# Mutating a minibinder against a DUF3237 protein, step by step

The starting design is an 87-residue minibinder, and its target is a DUF3237 domain-containing protein from Actinomycetes.

Target sequence: MSGAALTSVHVLTIDALLGEVVEVGHVPTGFRRVIPVVGGTVTGGPGSGGPGGGGLEGVVLPGGADWNLERPDGSVELWARYEVRLADGVVVSVTNTALHPPRPQVPILTTPVFEVPEGGPESLRTGVHVGLLVPRLEERRVHIEVHRVGVSA

Starting design: NEAEKRLIELEKELDRLISAGDPSLYEEIIEVLSEIIDTVEYLIDYYENEVGDPDMAKIYRVRLRTEEKLFRKYFYKVHGPNNYPPR

Predicted starting complex, target first:
């Protein structure tokens, strides 16, 4: 543990718009709900400017969702999958996960993983990322700052 | 909101057209993008001036810039780099 420190740099902000919640209800694993992702935008942070990666901008495509599960102990699993189309037409897939207690502190820490095709942003394609998720559910949206994690020299 | 529902349908059509990878569809892609842009412009005005929600208007302004860049990409594929795009 001594000698290394974690660093982070803000690479992406996701503002996702949510649709009507679909409640499955109580199932053997807990309380299942599906929260559709119906739109939104992405914008780049200071760390988004790698090779070929000028200022990132894009739209969140419809068709994804958070397959949300409240576990029997009250903890909540977030498992969101959706696609983003960048301004140059490149499509990136996002899988964002978290496990948080009831009434979590905000922002909620998440683990986004990106599938990035050739020619897409390298800052998302590899590495370890952390999301800072702020729910704004009365406005049917979530705000997520994505940071790429590093280790100090 | 009927415009937001329309956007969902337009994005599905756009994805279908782009995914085909067929240059004969480029003019149709431009037409769908033009309709998306018109709809987004309406939504910006709606949220800014009718609802009074600047955060939603800002989200749609980012979307507008993104869609305009994509429109220009396909416009140039069809008309060449020496023509001025209408958007």
């Amino acid at each position: 543990m001594s000698g290394a420190a974690l660093t982070s740099v803000h690479v992406l902000t996701i503002d996702a718009l949510l649709g009507e919640v679909v409640e499955v209800g109580h199932v053997p694993t807990g309380f299942r709900r599906v929260i559709p992702v119906v739109g939104g935008t992405v914008t780049g942070g200071p760390g988004s400017g790698g090779p070929g990666g000028g200022g990132l901008e894009g739209v969140v495509l419809p068709g994804g969702a958070d397959w949300n599960l409240e576990r029997p102990d009250g903890s909540v699993e977030l498992w969101a999958r959706y696609e983003v189309r960048l301004a140059d037409g490149v499509v990136v897939s996002v899988t964002n996960t978290a496990l948080h207690p009831p009434r979590p502190q905000v922002p909620i820490l998440t683990t986004p993983v990106f599938e990035v095709p050739e020619g897409g942003p390298e800052s998302l394609r590899t590495g370890v990322h952390v999301g800072l998720l702020v729910p704004r559910l009365e406005e049917r949206r979530v705000h997520i700052e994505v940071h790429r994690v590093g280790v100090s020299a | 909101n009927e415009a937001e529902k329309r956007l969902i349908e337009l994005e599905k059509e756009l994805d279908r057209l782009i995914s085909a990878g067929d240059p004969s569809l480029y003019e149709e892609i431009i037409e769908v993008l033009s309709e998306i842009i018109d709809t987004v412009e309406y939504l910006i005005d709606y949220y800014e001036n009718e609802v009074g929600d600047p955060d939603m208007a800002k989200i749609y302004r980012v979307r507008l810039r993104t869609e305009e860049k994509l429109f220009r990409k396909y416009f140039y594929k069809v008309h060449g780099p020496n023509n001025y795009p209408p958007r």

The binder lays two helices against the target's strands and neighboring loops. Helix 3 makes most of the contacts, running from target Leu17 and Arg141, across Thr41 and Thr43, to Glu57, Val59 and Ala87. Helix 1 rests on target Val38 and Pro62, and both helices form salt bridges with target Arg85.

All structures and outcomes here are computed, with no experimental measurement behind them. Each step mutates the baseline, meaning the best design so far, and is compared with it. Mutated residues always belong to the binder.

## Step 1: Ile59Trp

Ile59, on helix 3, lies against target Asp15. With Ile59Trp in place, predicted binding falls sharply. The variant cannot be placed reliably on the target, perhaps because the bulky indole ring does not fit where isoleucine does. Ile59 stays.

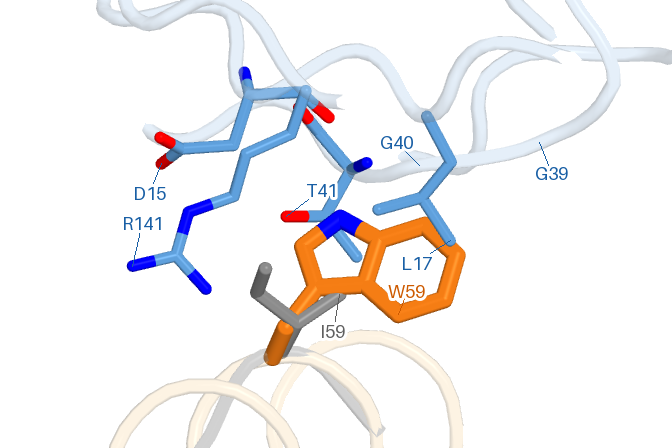
Ile59Trp laid onto the earlier pose, with the old side chain gray, the new one orange, and target residues including Asp15, Leu17 and Arg141 blue. Dashes in these pictures mark polar contacts in a single prediction; a bond that most other predictions lack is treated as absent in the text.

## Step 2: Glu11Met, Ile59Ser and Arg65Val

Glu11, on helix 1, touches target Pro62 and pairs with target Arg85. On helix 3, Ile59 meets target Asp15 and Arg65 pairs with target Glu57. The triple mutant is predicted to be a much weaker binder than the baseline and is discarded.

No trustworthy arrangement emerges. Removing two salt bridges and a hydrophobic side chain could all hurt, but the effects cannot be separated.

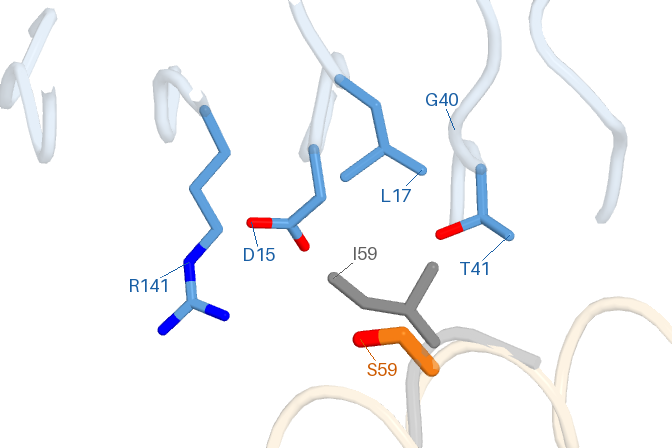
Ile59Ser laid onto the earlier pose, near target Asp15, Leu17 and Arg141.

## Step 3: Val62Ile

Val62, on helix 3, sits on the target's strand residues Thr41 and Thr43. The Val62Ile variant's computed affinity seems about the same as the baseline's. Isoleucine touches the same threonines, suggesting that its extra carbon fits but adds little. The baseline is unchanged.

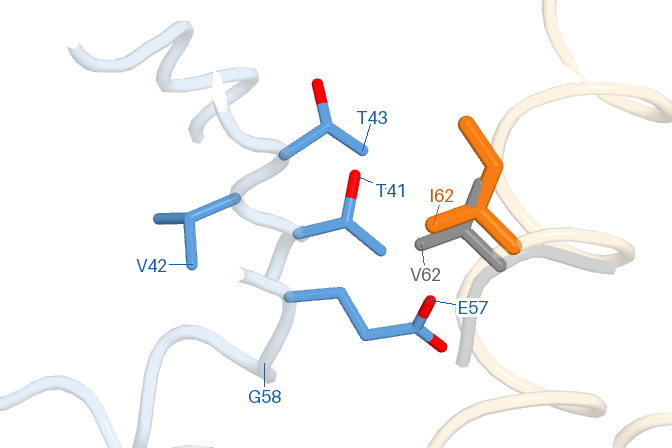
Val62Ile beside target Thr41, Val42 and Thr43.

## Step 4: Leu14Asp, Asp53Ser and Val62Ile

Leu14, on helix 1, only grazes target Arg85, loop residue Asp53 has no lasting contact, and Val62 rests on target Thr41 and Thr43. Following these mutations, the binder is expected to hold the target more tightly, and all three enter the baseline.

Asp14 forms a salt bridge with target Arg85, Ser53 hydrogen-bonds to target Glu139, and Ile62 stays on the threonines. Binder Glu11, Met56 and Ile59 gain contacts with target Leu61, Glu139 and Arg141, respectively. Since Val62Ile alone changes little, the polar mutations are the likelier contributors. Serine may also help by removing a negative charge near target Glu139.

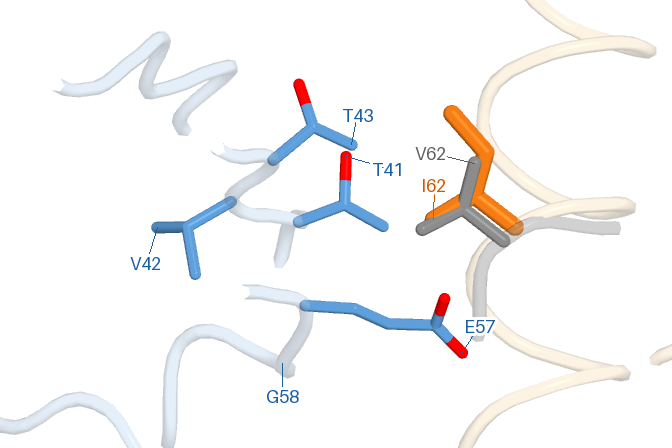
Val62Ile with target Thr41, Thr43 and Glu57.

## Step 5: Thr66Ile

Thr66, on helix 3, hydrogen-bonds to target Glu57 and touches target Gly58, Val59 and Ala87. Given Thr66Ile, binding is predicted to improve, and the mutation is kept.

Ile66 lies against target Glu57, Gly58 and Val59. The hydrogen bonds disappear, as do binder Asp14's salt bridge and binder Arg65's packing against target Glu57. A larger, nonpolar branched side chain apparently suits this strand well enough to outweigh those losses.

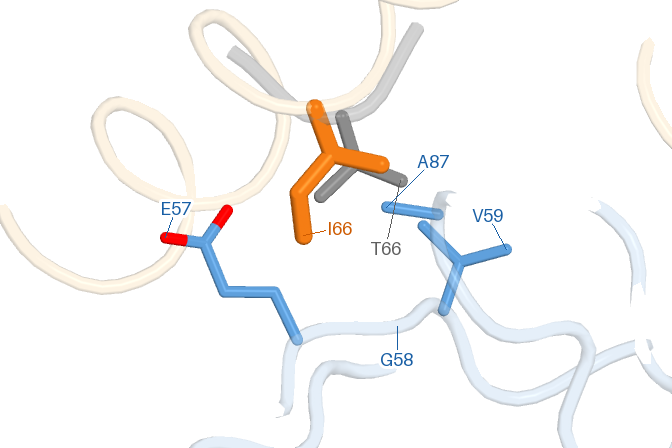
Thr66Ile among target Glu57, Gly58, Val59 and Ala87.

## Step 6: Leu70Phe

Leu70, a turn further along helix 3, makes no consistent target contact in this baseline. Set against it, the Leu70Phe variant shows superior modelled binding and becomes the new baseline.

Phe70 contacts target Arg85, Ala87 and Gly89. The longer, flat side chain probably reaches a surface that leucine cannot cover steadily. Although arginine is charged, its hydrocarbon stem and planar tip can both pack against a ring.

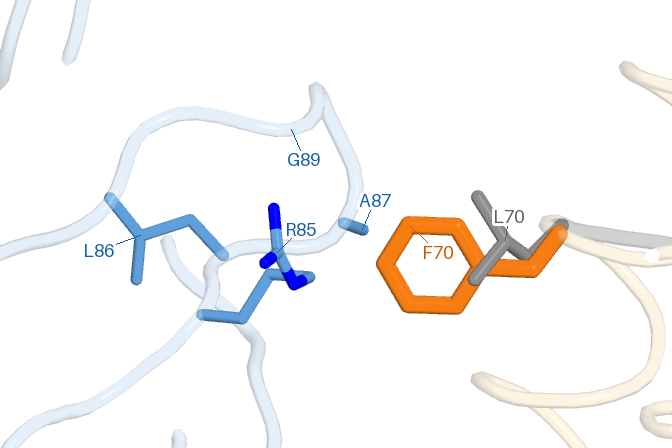
Leu70Phe beside target Arg85, Leu86, Ala87 and Gly89.

## Step 7: Met56Tyr

Met56, early in helix 3, touches target Leu17 and Glu139. With Met56Tyr in place, predicted binding drops steeply, so methionine stays. The variant has no dependable placement on the target. A rigid ring may be unable to settle where flexible methionine does.

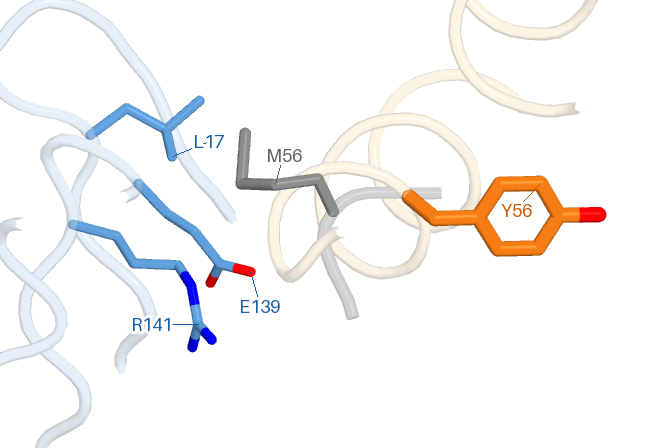
Met56Tyr laid onto the earlier pose, near target Leu17, Glu139 and Arg141.

## Step 8: Ile62His

Ile62 covers target Thr41 and Thr43. The Ile62His variant is a weaker predicted binder than the baseline and is dropped.

Histidine touches the same threonines, and binder Ile18 gains a contact with target Arg85, so the contacts alone do not explain the decline. A polar ring may match the threonine methyl groups less well than valine or isoleucine does.

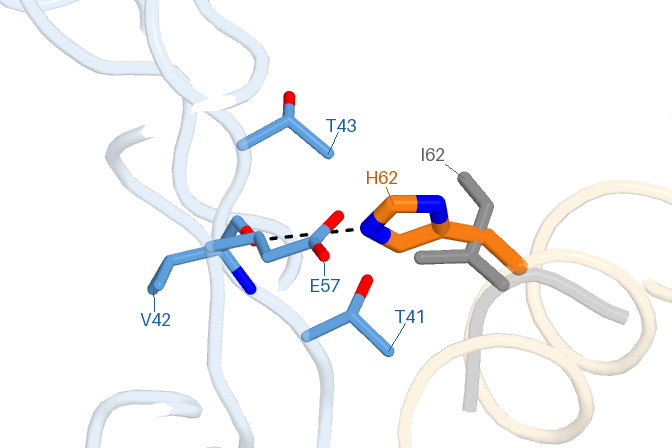
Ile62His beside target Thr41, Thr43 and Glu57.

## Step 9: Asp55Asn

Asp55, on helix 3, forms a salt bridge with target Arg141 but sits near the negative charge of target Glu139. The Asp55Asn variant's predicted affinity appears to match the baseline's, and Asp55 stays.

Asn55 gives up the salt bridge and hydrogen-bonds to target Glu139. The lost attraction is plausibly offset by this bond and by relief from repulsion.

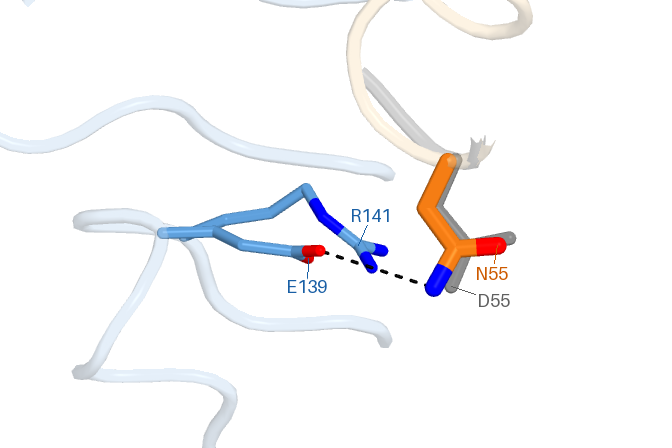
Asp55Asn with target Glu139 and Arg141.

## Step 10: Asp55His

The same Asp55, paired with target Arg141 and close to target Glu139, now becomes histidine. Following this mutation, the binder is expected to bind far less tightly, and the baseline stands.

His55 only brushes those two residues. Unlike asparagine, it offers nothing in exchange for the salt bridge, which suggests that this position needs a good polar interaction with one partner or the other.

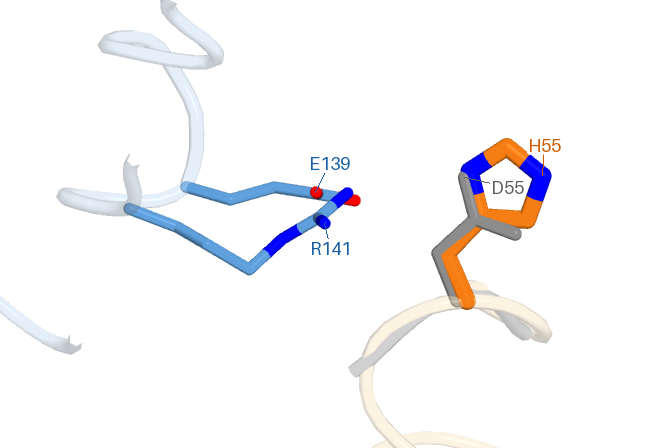
Asp55His with target Glu139 and Arg141.

## Step 11: Ser53Asp, Ile59Phe and Phe70Leu

Ser53 hydrogen-bonds to target Glu139, Ile59 touches target Asp15 and Arg141, and Phe70 covers target Arg85, Ala87 and Gly89. Given all three mutations, expected binding is greatly diminished, and none is kept.

The complex is too uncertain to yield contacts. Each change is suspect: Asp53 returns a negative charge near target Glu139, Phe59 adds a ring where tryptophan fares badly, and Leu70 undoes step 6.

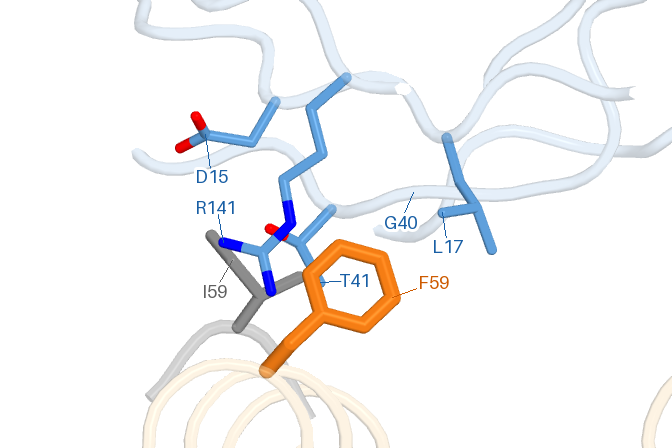
Ile59Phe near target Asp15, Leu17 and Arg141.

## Step 12: Arg63Gln

Arg63, on helix 3, leans on target Val59. Compared with the baseline, the Arg63Gln variant has superior computed binding and is carried forward.

Gln63 still touches target Val59, while binder Glu11 loses its contact with target Leu61, so the contacts give no clear explanation. Possibly a shorter, neutral side chain is easier to bury beside valine than a charged one.

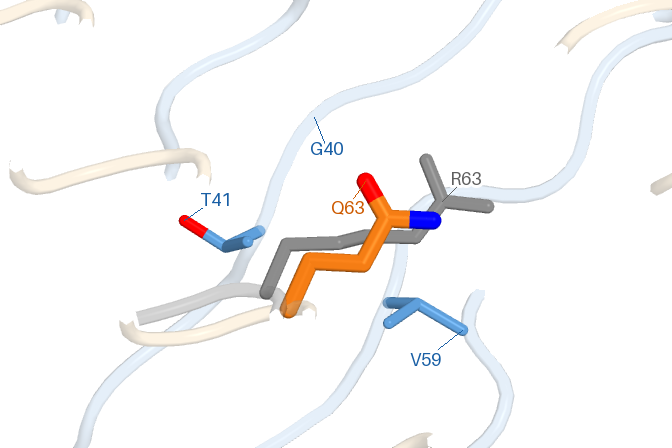
Arg63Gln beside target Gly40, Thr41 and Val59.

## Step 13: Ile8Val and Asn83Lys

Ile8, on helix 1, rests on target Val38 and Pro62, while loop residue Asn83 has no regular target partner. With both mutations in place, predicted binding stays level, and neither is adopted. Val8 keeps both contacts and Lys83 gains none, so a slightly smaller hydrophobic residue seems sufficient at position 8.

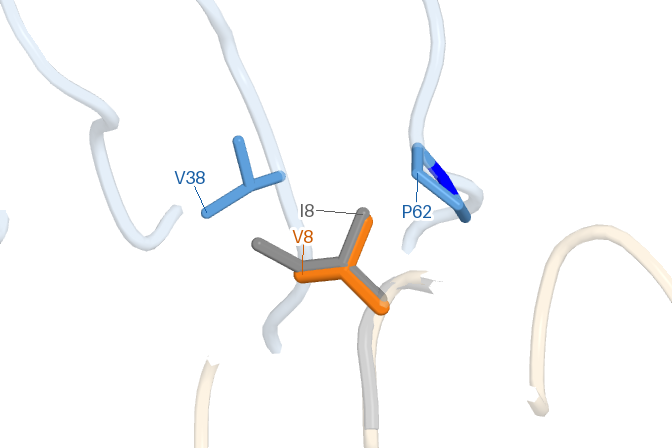
Ile8Val beside target Val38 and Pro62.

## Step 14: Ile59Lys and Ile62Phe

Ile59 contacts target Asp15 and Arg141, and Ile62 contacts target Thr41 and Thr43. The double mutant is predicted to be a far weaker binder, so both isoleucines remain.

No reliable binding position is found. Lysine could be repelled by target Arg141, and phenylalanine could crowd the threonines, but neither is tested alone.

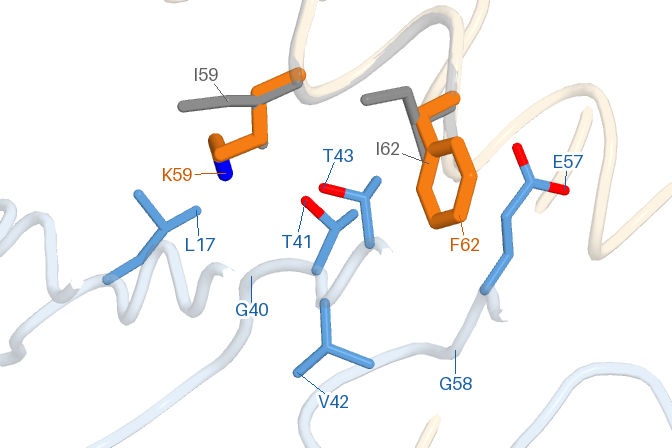
Ile59Lys and Ile62Phe laid onto the earlier pose, near target Leu17, Thr41 and Thr43.

## Step 15: Lys73Asn

Lys73, on helix 3, hydrogen-bonds to the backbone of target Asp88 in the starting design but has no persistent contact in this baseline. The Lys73Asn variant's modelled affinity seems essentially unchanged, and Lys73 stays.

Asn73 also finds no partner, and binder Phe70 loses touch with target Gly89. Position 73 probably contributes little here.

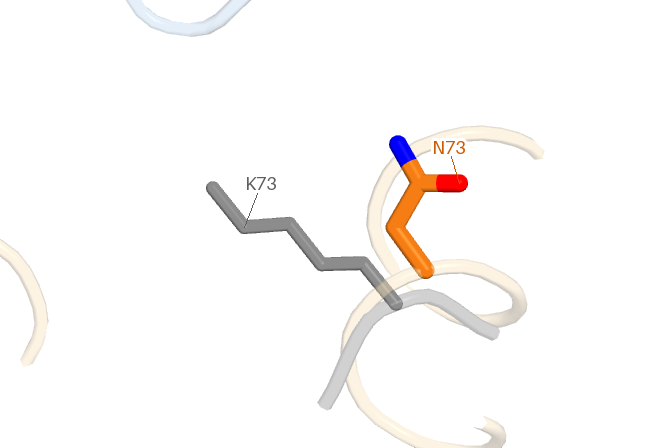
Lys73Asn, with no target residue close enough to be drawn.

## Step 16: Met56Arg

Met56 lies against target Leu17 and Glu139. Following Met56Arg, the binder is predicted to bind less tightly, and the mutation is dropped.

Arg56 still touches target Leu17 and hydrogen-bonds to the backbone of target Glu139, while binder Ile59 also reaches that leucine. However, binder Ser53 loses its hydrogen bond and binder Phe70 its contact with target Gly89. Like tyrosine, arginine may be too large and polar for this spot.

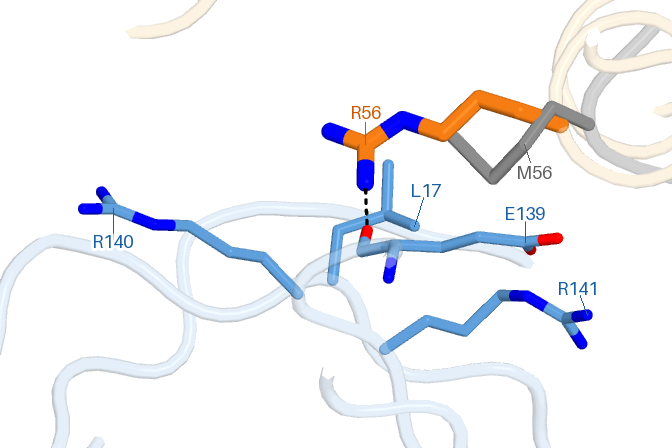
Met56Arg near target Leu17, Glu139 and Arg141.

## Step 17: Glu11Gln and Lys12Ile

Glu11 and Lys12, on helix 1, both touch target Pro62. Given these two mutations, binding is expected to improve, and both join the baseline.

Gln11 and Ile12 touch the same proline, so no new contact accounts for the gain. Uncharged neighbors may suit its nonpolar ring better, though neither mutation can be credited alone.

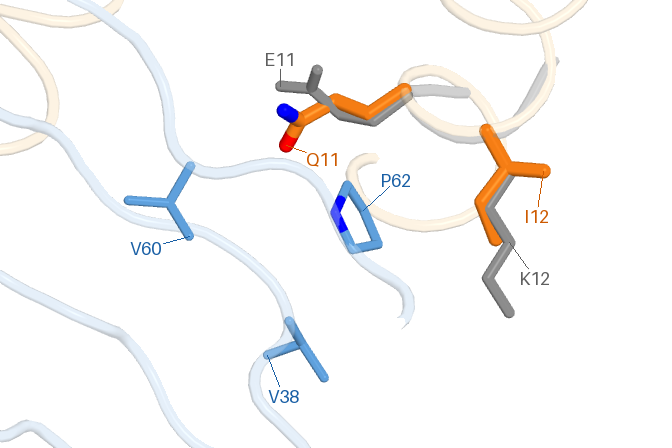
Glu11Gln and Lys12Ile beside target Val38, Val60 and Pro62.

## Step 18: Gln11Val

Gln11 sits against target Pro62. When the Gln11Val variant is set against the baseline, their predicted binding is practically indistinguishable, and Gln11 stays.

Val11 keeps the proline contact, and binder Ser19 gains a hydrogen bond to target Arg85. The glutamine amide therefore seems dispensable.

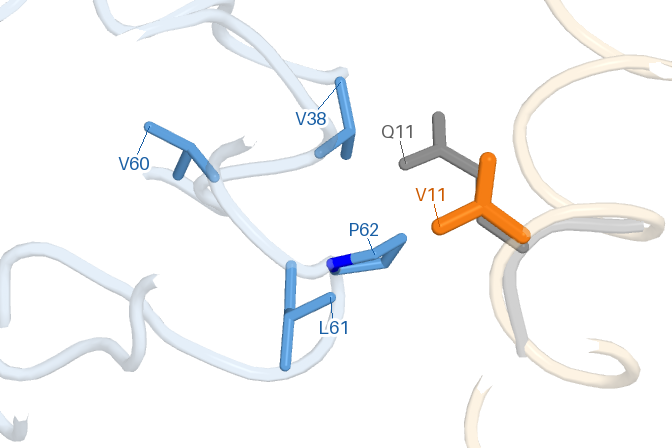
Gln11Val beside target Val60, Leu61 and Pro62.

## Step 19: Arg65Lys and Ile66Trp

Arg65 forms a salt bridge with target Glu57, and Ile66 nestles against target Glu57, Gly58, Val59 and Ala87. With both mutations in place, predicted binding falls drastically, and the baseline is retained.

The variant's position on the target is uncertain. Because lysine preserves the charge, crowding by tryptophan is the likelier cause, although this step does not isolate it.

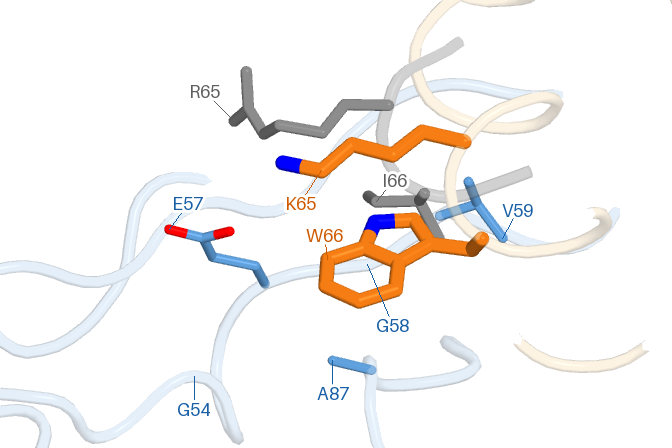
Arg65Lys and Ile66Trp near target Glu57, Gly58, Val59 and Ala87.

## The final design

The best design is the baseline from step 17, carrying Glu11Gln, Lys12Ile, Leu14Asp, Asp53Ser, Val62Ile, Arg63Gln, Thr66Ile and Leu70Phe. Its predicted binding is far better than the starting design's, and its interface is modelled with confidence.

Final design: NEAEKRLIELQIEDDRLISAGDPSLYEEIIEVLSEIIDTVEYLIDYYENEVGSPDMAKIYRIQLRIEEKFFRKYFYKVHGPNNYPPR

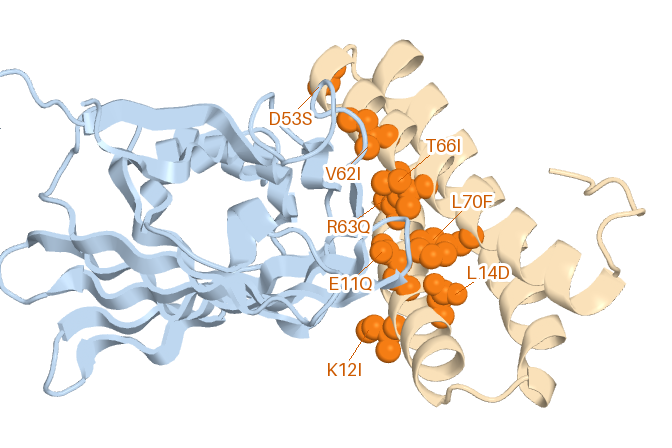
The whole final complex, with the target pale blue, the binder pale orange, and side chains that differ from the start as orange spheres.

## What this target wants from a binder

The predictions favor a well-fitted hydrophobic face on binder helix 3. It places flexible Met56 on target Leu17, Ile59 against target Asp15 and Arg141, and valine or isoleucine at position 62 on target Thr41 and Thr43. Further along, Ile66 covers target Glu57 to Val59, and aromatic Phe70 covers target Arg85, Ala87 and Gly89.

Polar residues flank this face. Binder Ser53 bonds to target Glu139, position 55 takes aspartate or asparagine, and Arg65 pairs with target Glu57. At binder position 63, neutral glutamine is preferred to arginine.

On helix 1, the predictions favor uncharged side chains at positions 8, 11 and 12 around target Pro62, with valine tolerated at 8 and 11. In the final design, the binder's own Asp15 forms the salt bridge with target Arg85, and binder Ile18 packs against that arginine.

The predictions argue against tryptophan at binder position 59, tyrosine or arginine at 56, and histidine at 55 or 62. Serine, phenylalanine or lysine at 59, phenylalanine at 62 and tryptophan at 66 also look risky, though each appears only alongside other mutations.